Q: The target is a bacterial VOC domain-containing protein: MKLNGKLDYLELPATGGTLDSVKSFYSAAFSWSFTDYGPTYSAFAEGLDGGFQADAGEAPAKPLPVLYCENLEETLDAVESAGGTIVKPIFAFPGGRRFHFTDPAGNELAVWGY
The starting nanobody is: QVQLQESGGGTVQPGGSLKLSCSAAPESGYIINAMGWFRQAPGQEREFVAGIRLEDGRTYYADSVKGRFTISRDNAMNAVYLQMNSVKAEDTAVYYCAAEVAPPGYSFGYGAEYWGQGTQVTVSS

Backbone model:
């Protein structure tokens, strides 16, 4: 169940040919299991849903926490009003919409919804 | 890779109706999580029209088409449809089908987005 304003997903980078290495690492160290979605993306559900993005053009630079919201425009306004900086404005994709921001400490997060 | 084929475009009078179809042919290992329609009028950026999640059938629409357009799906055929009712001159555009490959229950624009070649819809008297 997706809850407004809550953490929903964690995306991690695995560029530079490291996707198989990180899958092996988490499997060996923590017994994680993975499901592949194409050759460059591997997802896990190990307490928080998440995935490793190996495509250099799509991968975040650092671990990317993703929040869910019911109203993207209202949430974007609230982020800015609270002192955040929008680094990727709202954009649409077939299953929803998303934006990215940095908080006052400089951490990048994404927010998604419909 | 995912290949998409749109059909159903054409000329329609203002106030009329038109139905667009899109079928998807994903290669092995490509699981389509969502499909949708975007459109582009001359001199404009491509804009979102409607989307549907294939897992649960949840739909969502751009404000400009809400109440007039309906997206629907046929998961057995990897197909979606756009029923366009009460069309206006401003609906004139090339309509593109799009598909997203992503984990079930998530639609973030992650993975690969795939696009059809487009089908022209012209609203004119």
């Amino acid at each position: 169940m997706k809850l407004n304003g809550k953490l929903d997903y964690l995306e991690l980078p695995a560029t530079g040919g490291t996707l198989d290495s990180v899958k092996s690492f988490y499997s060996a160290a923590f017994s994680w299991s993975f499901t592949d979605y194409g050759p460059t993306y591997s997802a896990f559900a190990e307490g928080l849903d998440g995935g490793f993005q190996a495509d250099a053009g799509e991968a975040p630079a650092k671990p990317l926490p993703v929040l869910y919201c019911e109203n993207l425009e209202e949430t974007l306004d609230a982020v800015e009003s609270a002192g955040g900086t929008i680094v990727k404005p709202i954009f649409a994709f077939p299953g929803g919409r998303r934006f990215h921001f940095t908080d006052p400490a400089g951490n990048e997060l994404a927010v998604w919804g419909y | 890779q995912v290949q998409l084929q749109e059909s159903g475009g054409g000329t329609v009078q203002p106030g009329g109706s038109l139905k667009l179809s899109c079928s998807a042919a994903p290669e092995s290992g490509y699981i389509i999580n969502a499909m949708g329609w975007f459109r582009q009028a001359p001199g404009q950026e491509r804009e979102f029209v409607a989307g549907i999640r294939l897992e649960d059938g949840r739909t969502y629409y751009a404000d400009s088409v809400k109440g007039r357009f309906t997206i629907s799906r046929d998961n057995a055929m990897n197909a979606v449809y756009l029923q366009m009712n009460s069309v206006k001159a401003e609906d004139t555009a090339v309509y593109y089908c799009a598909a997203e490959v992503a984990p079930p229950g998530y639609s973030f624009g992650y993975g690969a987005e795939y696009w059809g070649q487009g089908t022209q819809v012209t609203v004119s008297s």
How does it sit?

A: Its CDR3 lies across target strands bearing Y9, Y37, R98 and W112. CDR1 meets target Y37 to P39, while CDR2 and the framework surround the target's A92 to G96 turn. Numbering is sequential along each chain, not an antibody scheme. All structures, and all verdicts on whether binding rises, falls or holds, are computed rather than measured.

Q: The first candidate combines G29→Y, S107→Q and G109→N. Binder G29 forms a backbone hydrogen bond with target G38, S107 rests on target F93 and G95, and G109 grazes target E58, F93 and R98. Would it bind more weakly or more strongly?

A: More weakly, the predictions say. No reliable pose emerges. Three small residues grow at once, so crowding is plausible, but none can be singled out.

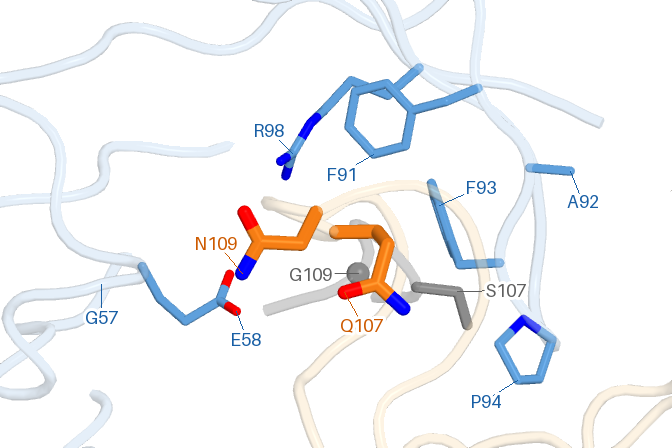
S107→Q and G109→N overlaid on the parent's pose near target F93 and R98, with old side chains gray, new ones orange and target residues blue. These views use one predicted model apiece and draw its polar contacts as dashes; the text follows the consensus of the predictions, so the two can differ.

Q: Binder Y110 lies against target E11 and R98. Is Y110→H deleterious?

A: No, it is predicted to be neutral, so the parent stays. Histidine hydrogen-bonds to target E11 and meets E58, while binder F108 leaves target V66. Gains and losses may cancel.

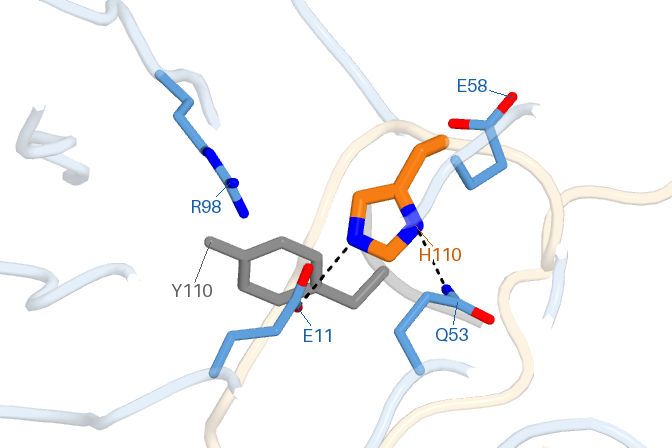
Y110→H near target E11, E58 and R98, with the parent overlaid on the new pose.

Q: Binder A102 just brushes target Y37. Any penalty from A102→G?

A: None; it brings a predicted bonus and becomes the parent. Glycine also only brushes Y37. Elsewhere, binder R53 gains packing on target G95, and S107 loses its packing. Glycine's flexibility may let CDR3 settle better.

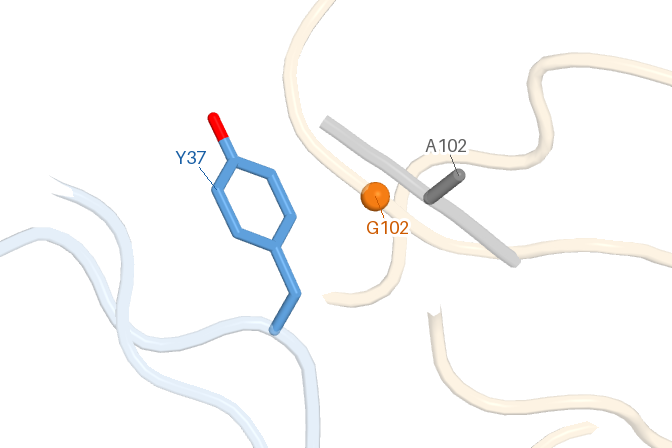
A102→G beside target Y37.

Q: Binder A98 grazes target P94, and V101 leans on target Y37. Could A98→Y with V101→Y weaken the interaction?

A: Yes, it is predicted to be much weaker, with no dependable pose. Either ring might be too bulky.

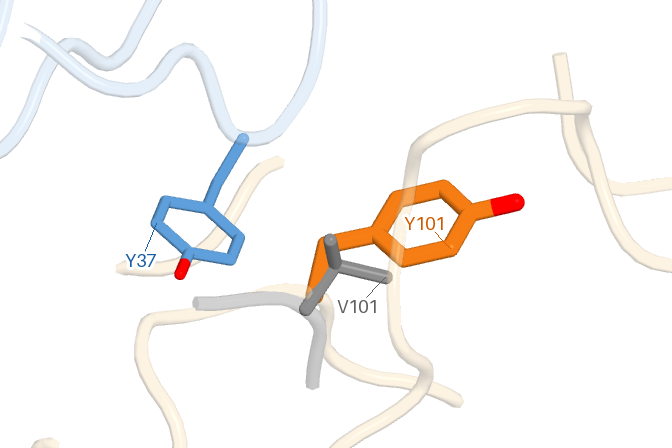
V101→Y beside target Y37.

Q: Binder F108 presses against target Y9 and W112, and its backbone bonds to target R98. Does F108→L hurt or help?

A: It helps in the model and is carried forward. Leucine keeps those contacts, though binder F38 loses target P94. A smaller hydrophobic group may fit more easily, but the contacts don't explain the gain.

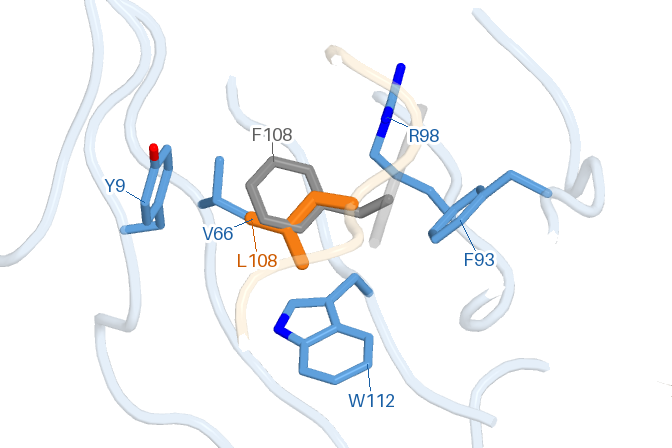
F108→L among target Y9, R98 and W112.

Q: Binder G102 skims target Y37. Y110 now contacts target E11, L64 and R98, with a backbone bond to target Q53. Would G102→N with Y110→F bind more weakly or more strongly?

A: More weakly, by prediction. Phenylalanine adds target Y9 and V66, and asparagine still only skims Y37. Losing glycine may outweigh the extra packing, though the effects aren't separated.

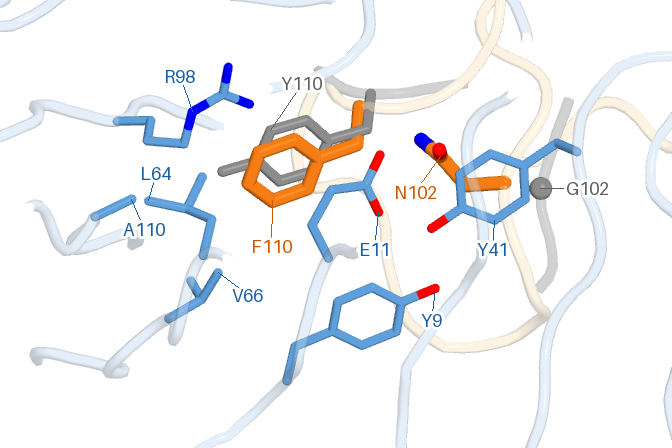
Y110→F and G102→N with target Y9, E11, Y41 and V66.

Q: Binder S107 now hydrogen-bonds to the backbone of target G95, and G109 grazes target E58, F93 and R98. Is S107→K with G109→Y deleterious?

A: Yes, it is predicted to be. Tyrosine reaches target Y41, but lysine gives up the G95 bond and hardly meets target E11. Binder Y106 and L108 also lose contacts, suggesting a displaced loop.

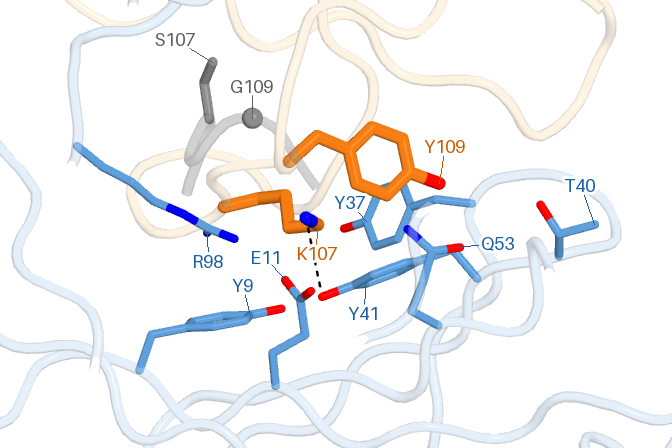
G109→Y and S107→K near target E11 and Y41.

Q: Binder Y30 covers target G38 and P39, and P104 rests on target Y37. Any penalty from Y30→W with P104→M?

A: Yes, a computed penalty. Tryptophan adds no partners, and methionine scarcely reaches Y37. Proline's rigidity may also be missed.

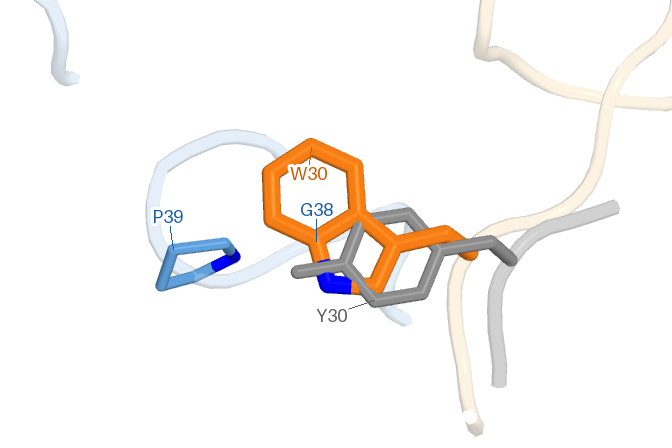
Y30→W against target G38 and P39.

Q: Binder E100 sits against target P94. Could E100→L weaken the interaction?

A: Yes, the predicted loss is large. Leucine only grazes target F93 and P94, and binder Y60 loses its bond to the F93 backbone. A polar group probably suits this turn's exposed backbone better.

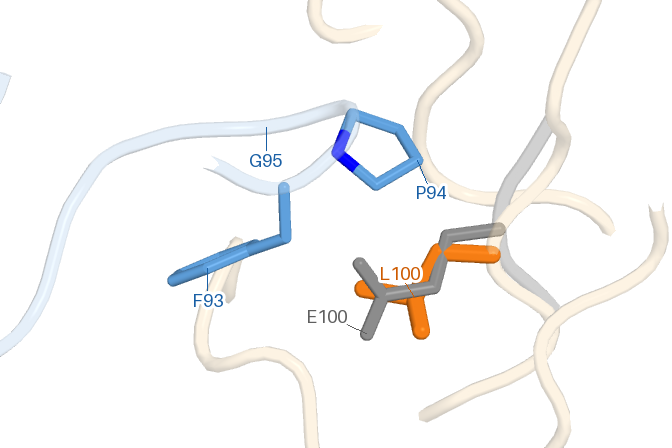
E100→L beside target F93, P94 and G95.

Q: Binder R53 bonds to target G95's backbone and contacts W112 and Y114. E100 meets target P94. Y106 bonds to target K2 and D49 and lies on D8 and Y9. Do R53→M, E100→F and Y106→V together hurt or help?

A: They hurt greatly in the prediction, leaving no credible pose. All three remove polar groups, and the blame can't be divided.

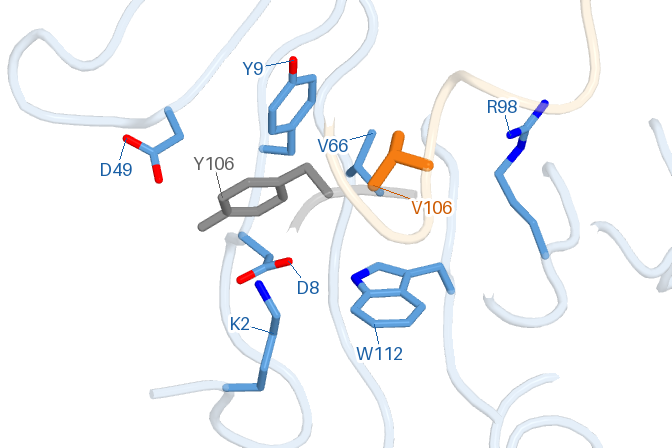
Y106→V overlaid on the parent's pose near target K2, Y9 and D49.

Q: Binder G102 has only its light touch on target Y37. Would G102→V bind more weakly or more strongly?

A: Much more weakly, as modelled, with no trustworthy pose. Since glycine also beats alanine, the loop probably needs a tight fit or a backbone bend that branched valine resists.

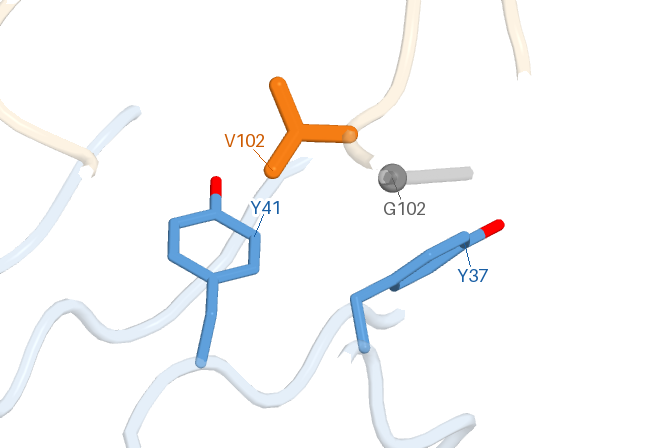
G102→V near target Y37 and Y41.

Q: Binder G36 grazes target P94, G102 target Y37, and G109 target E58, F93 and R98. Is combining G36→A, G102→S and G109→R deleterious?

A: Yes, severely so by prediction, and the pose is uncertain. Any of these glycines may provide needed room or flexibility.

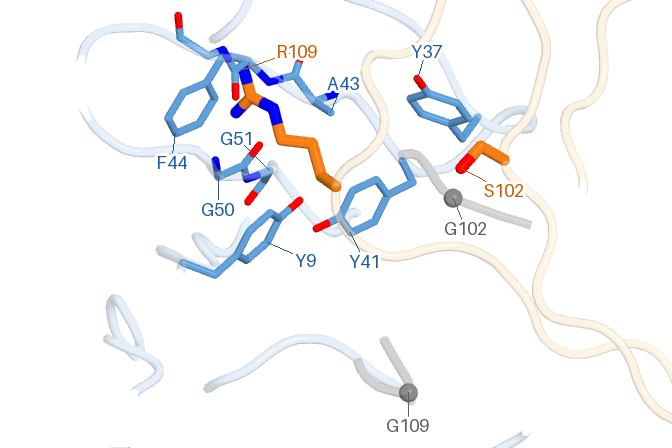
G109→R and G102→S overlaid on the parent's pose near target Y9, Y37 and Y41.

Q: Binder A34 nestles against target P94. Any penalty from A34→Q?

A: Yes, a large predicted one, without a convincing pose. The proline probably leaves no space for a long side chain.

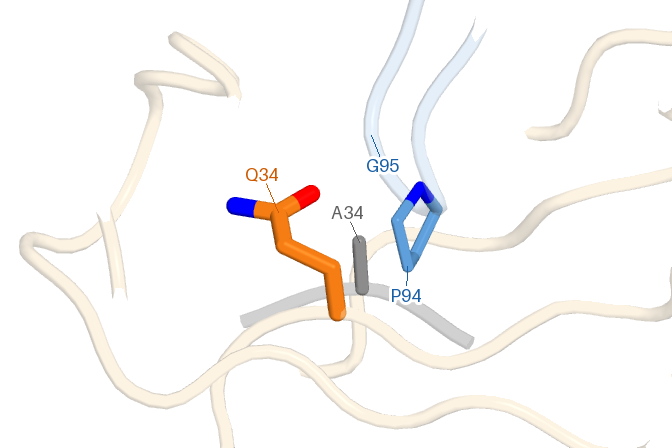
A34→Q beside target P94 and G95.

Q: Binder S107 hydrogen-bonds to target G95's backbone. Could S107→D weaken the interaction?

A: Yes, it is expected to. Aspartate touches G95 but loses the bond, plausibly because a carboxylate cannot donate one as a hydroxyl can.

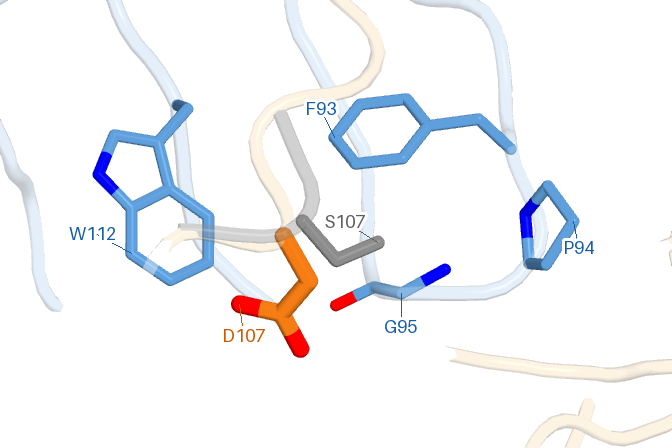
S107→D near target F93, G95 and W112.

Q: Binder Y60 bonds to the target backbone from F93 to G96 and contacts Y114, while S107 bonds to target G95. Does Y60→H with S107→P hurt or help?

A: It helps computationally and becomes the parent. Histidine keeps the F93 and G96 bonds, proline fits against target F93, G95 and W112, and binder I52 gains a backbone bond to target P94. Proline may stiffen CDR3 while adding hydrophobic contact, but neither mutation is tested alone.

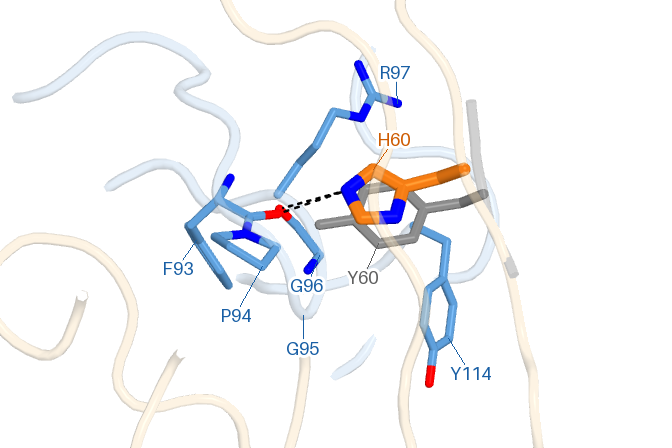
Y60→H beside target F93 to G96 and Y114.

Q: Binder I31 touches target Y37. Y106 now lies among target Y9, V66 and W112, bonding to E11 and R98, while Y110 merely grazes target E58. Would I31→A, Y106→F and Y110→G together bind more weakly or more strongly?

A: More strongly, the model suggests, so all three are kept. Alanine still meets Y37, and glycine skims target E58 and F91. Phenylalanine retains Y9, V66 and W112 without the hydrogen bonds. That patch may chiefly want a hydrophobic ring, though the credit can't be assigned.

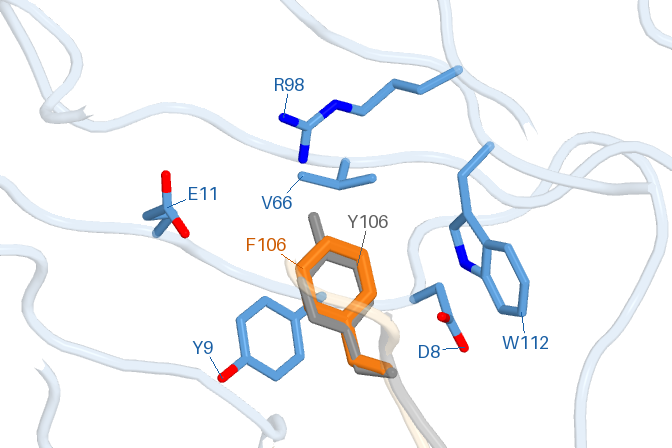
Y106→F among target Y9, V66 and W112.

Q: Binder G109 now only brushes target F93. Is G109→K deleterious?

A: Yes, by prediction. Lysine merely grazes target Q53, E58 and R98, and binder L108 loses its backbone bond to R98. Every candidate replacing this glycine fares worse, suggesting the loop needs its flexibility.

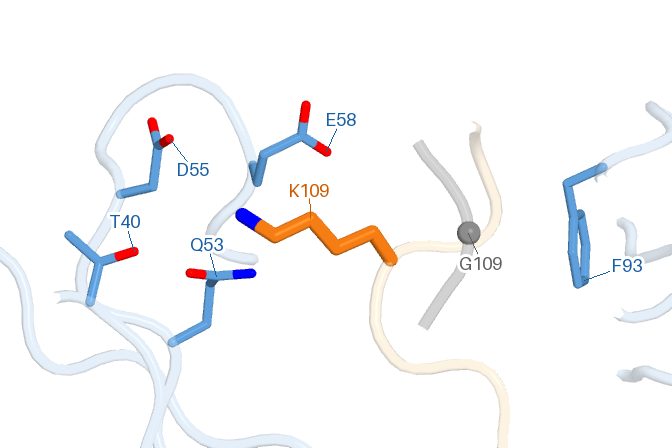
G109→K near target Q53, E58 and F93.

Q: Binder R53 contacts target G95 and hydrogen-bonds to target Y114. Any penalty from R53→L?

A: Yes, a predicted penalty. Leucine touches both but cannot make the bond, and binder F106 slips off target V66 and W112. Arginine's polar tip probably helps hold the pose.

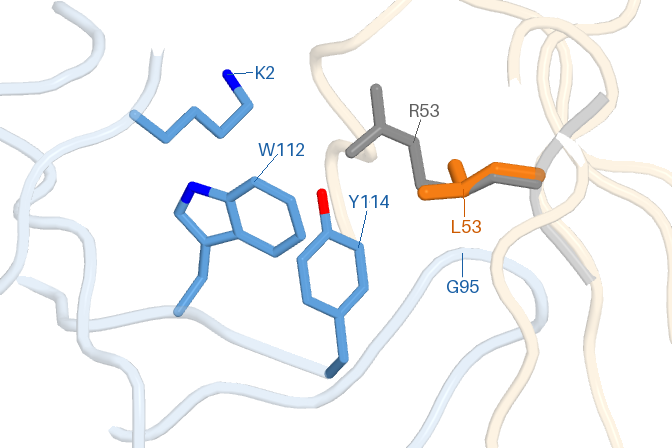
R53→L beside target G95 and Y114.

Q: Which design is best overall?

A: The one carrying I31→A, Y60→H, A102→G, Y106→F, S107→P, F108→L and Y110→G. Its modelled interface is confident, and it is predicted to bind far better than the start.

Its sequence is: QVQLQESGGGTVQPGGSLKLSCSAAPESGYAINAMGWFRQAPGQEREFVAGIRLEDGRTHYADSVKGRFTISRDNAMNAVYLQMNSVKAEDTAVYYCAAEVGPPGFPLGGGAEYWGQGTQVTVSS

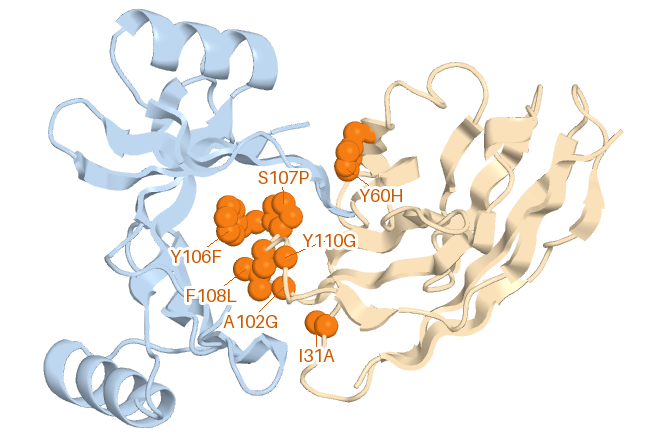
The final complex, with the target pale blue, the binder pale orange and the changed side chains as orange spheres.

Q: What does this target want from a binder?

A: The predictions favor a close, largely polar grip on the target's F93 to G96 turn and Y114. That means a small alanine at binder 34, glutamate at 100, and hydrogen-bonding side chains such as R53 and H60.

They also favor hydrophobic CDR3 residues: F106 on target Y9, V66 and W112, P107 against target F93, and leucine at 108, with its backbone bonded to target R98. Binder A31, V101 and P103 cover target Y37. The support for A31, H60, F106 and P107 comes only from combined mutations.

The predictions favor keeping glycine at binder 102 and 109, and avoiding bulk at 34, aspartate at 107, and hydrophobic replacements at 53 or 100.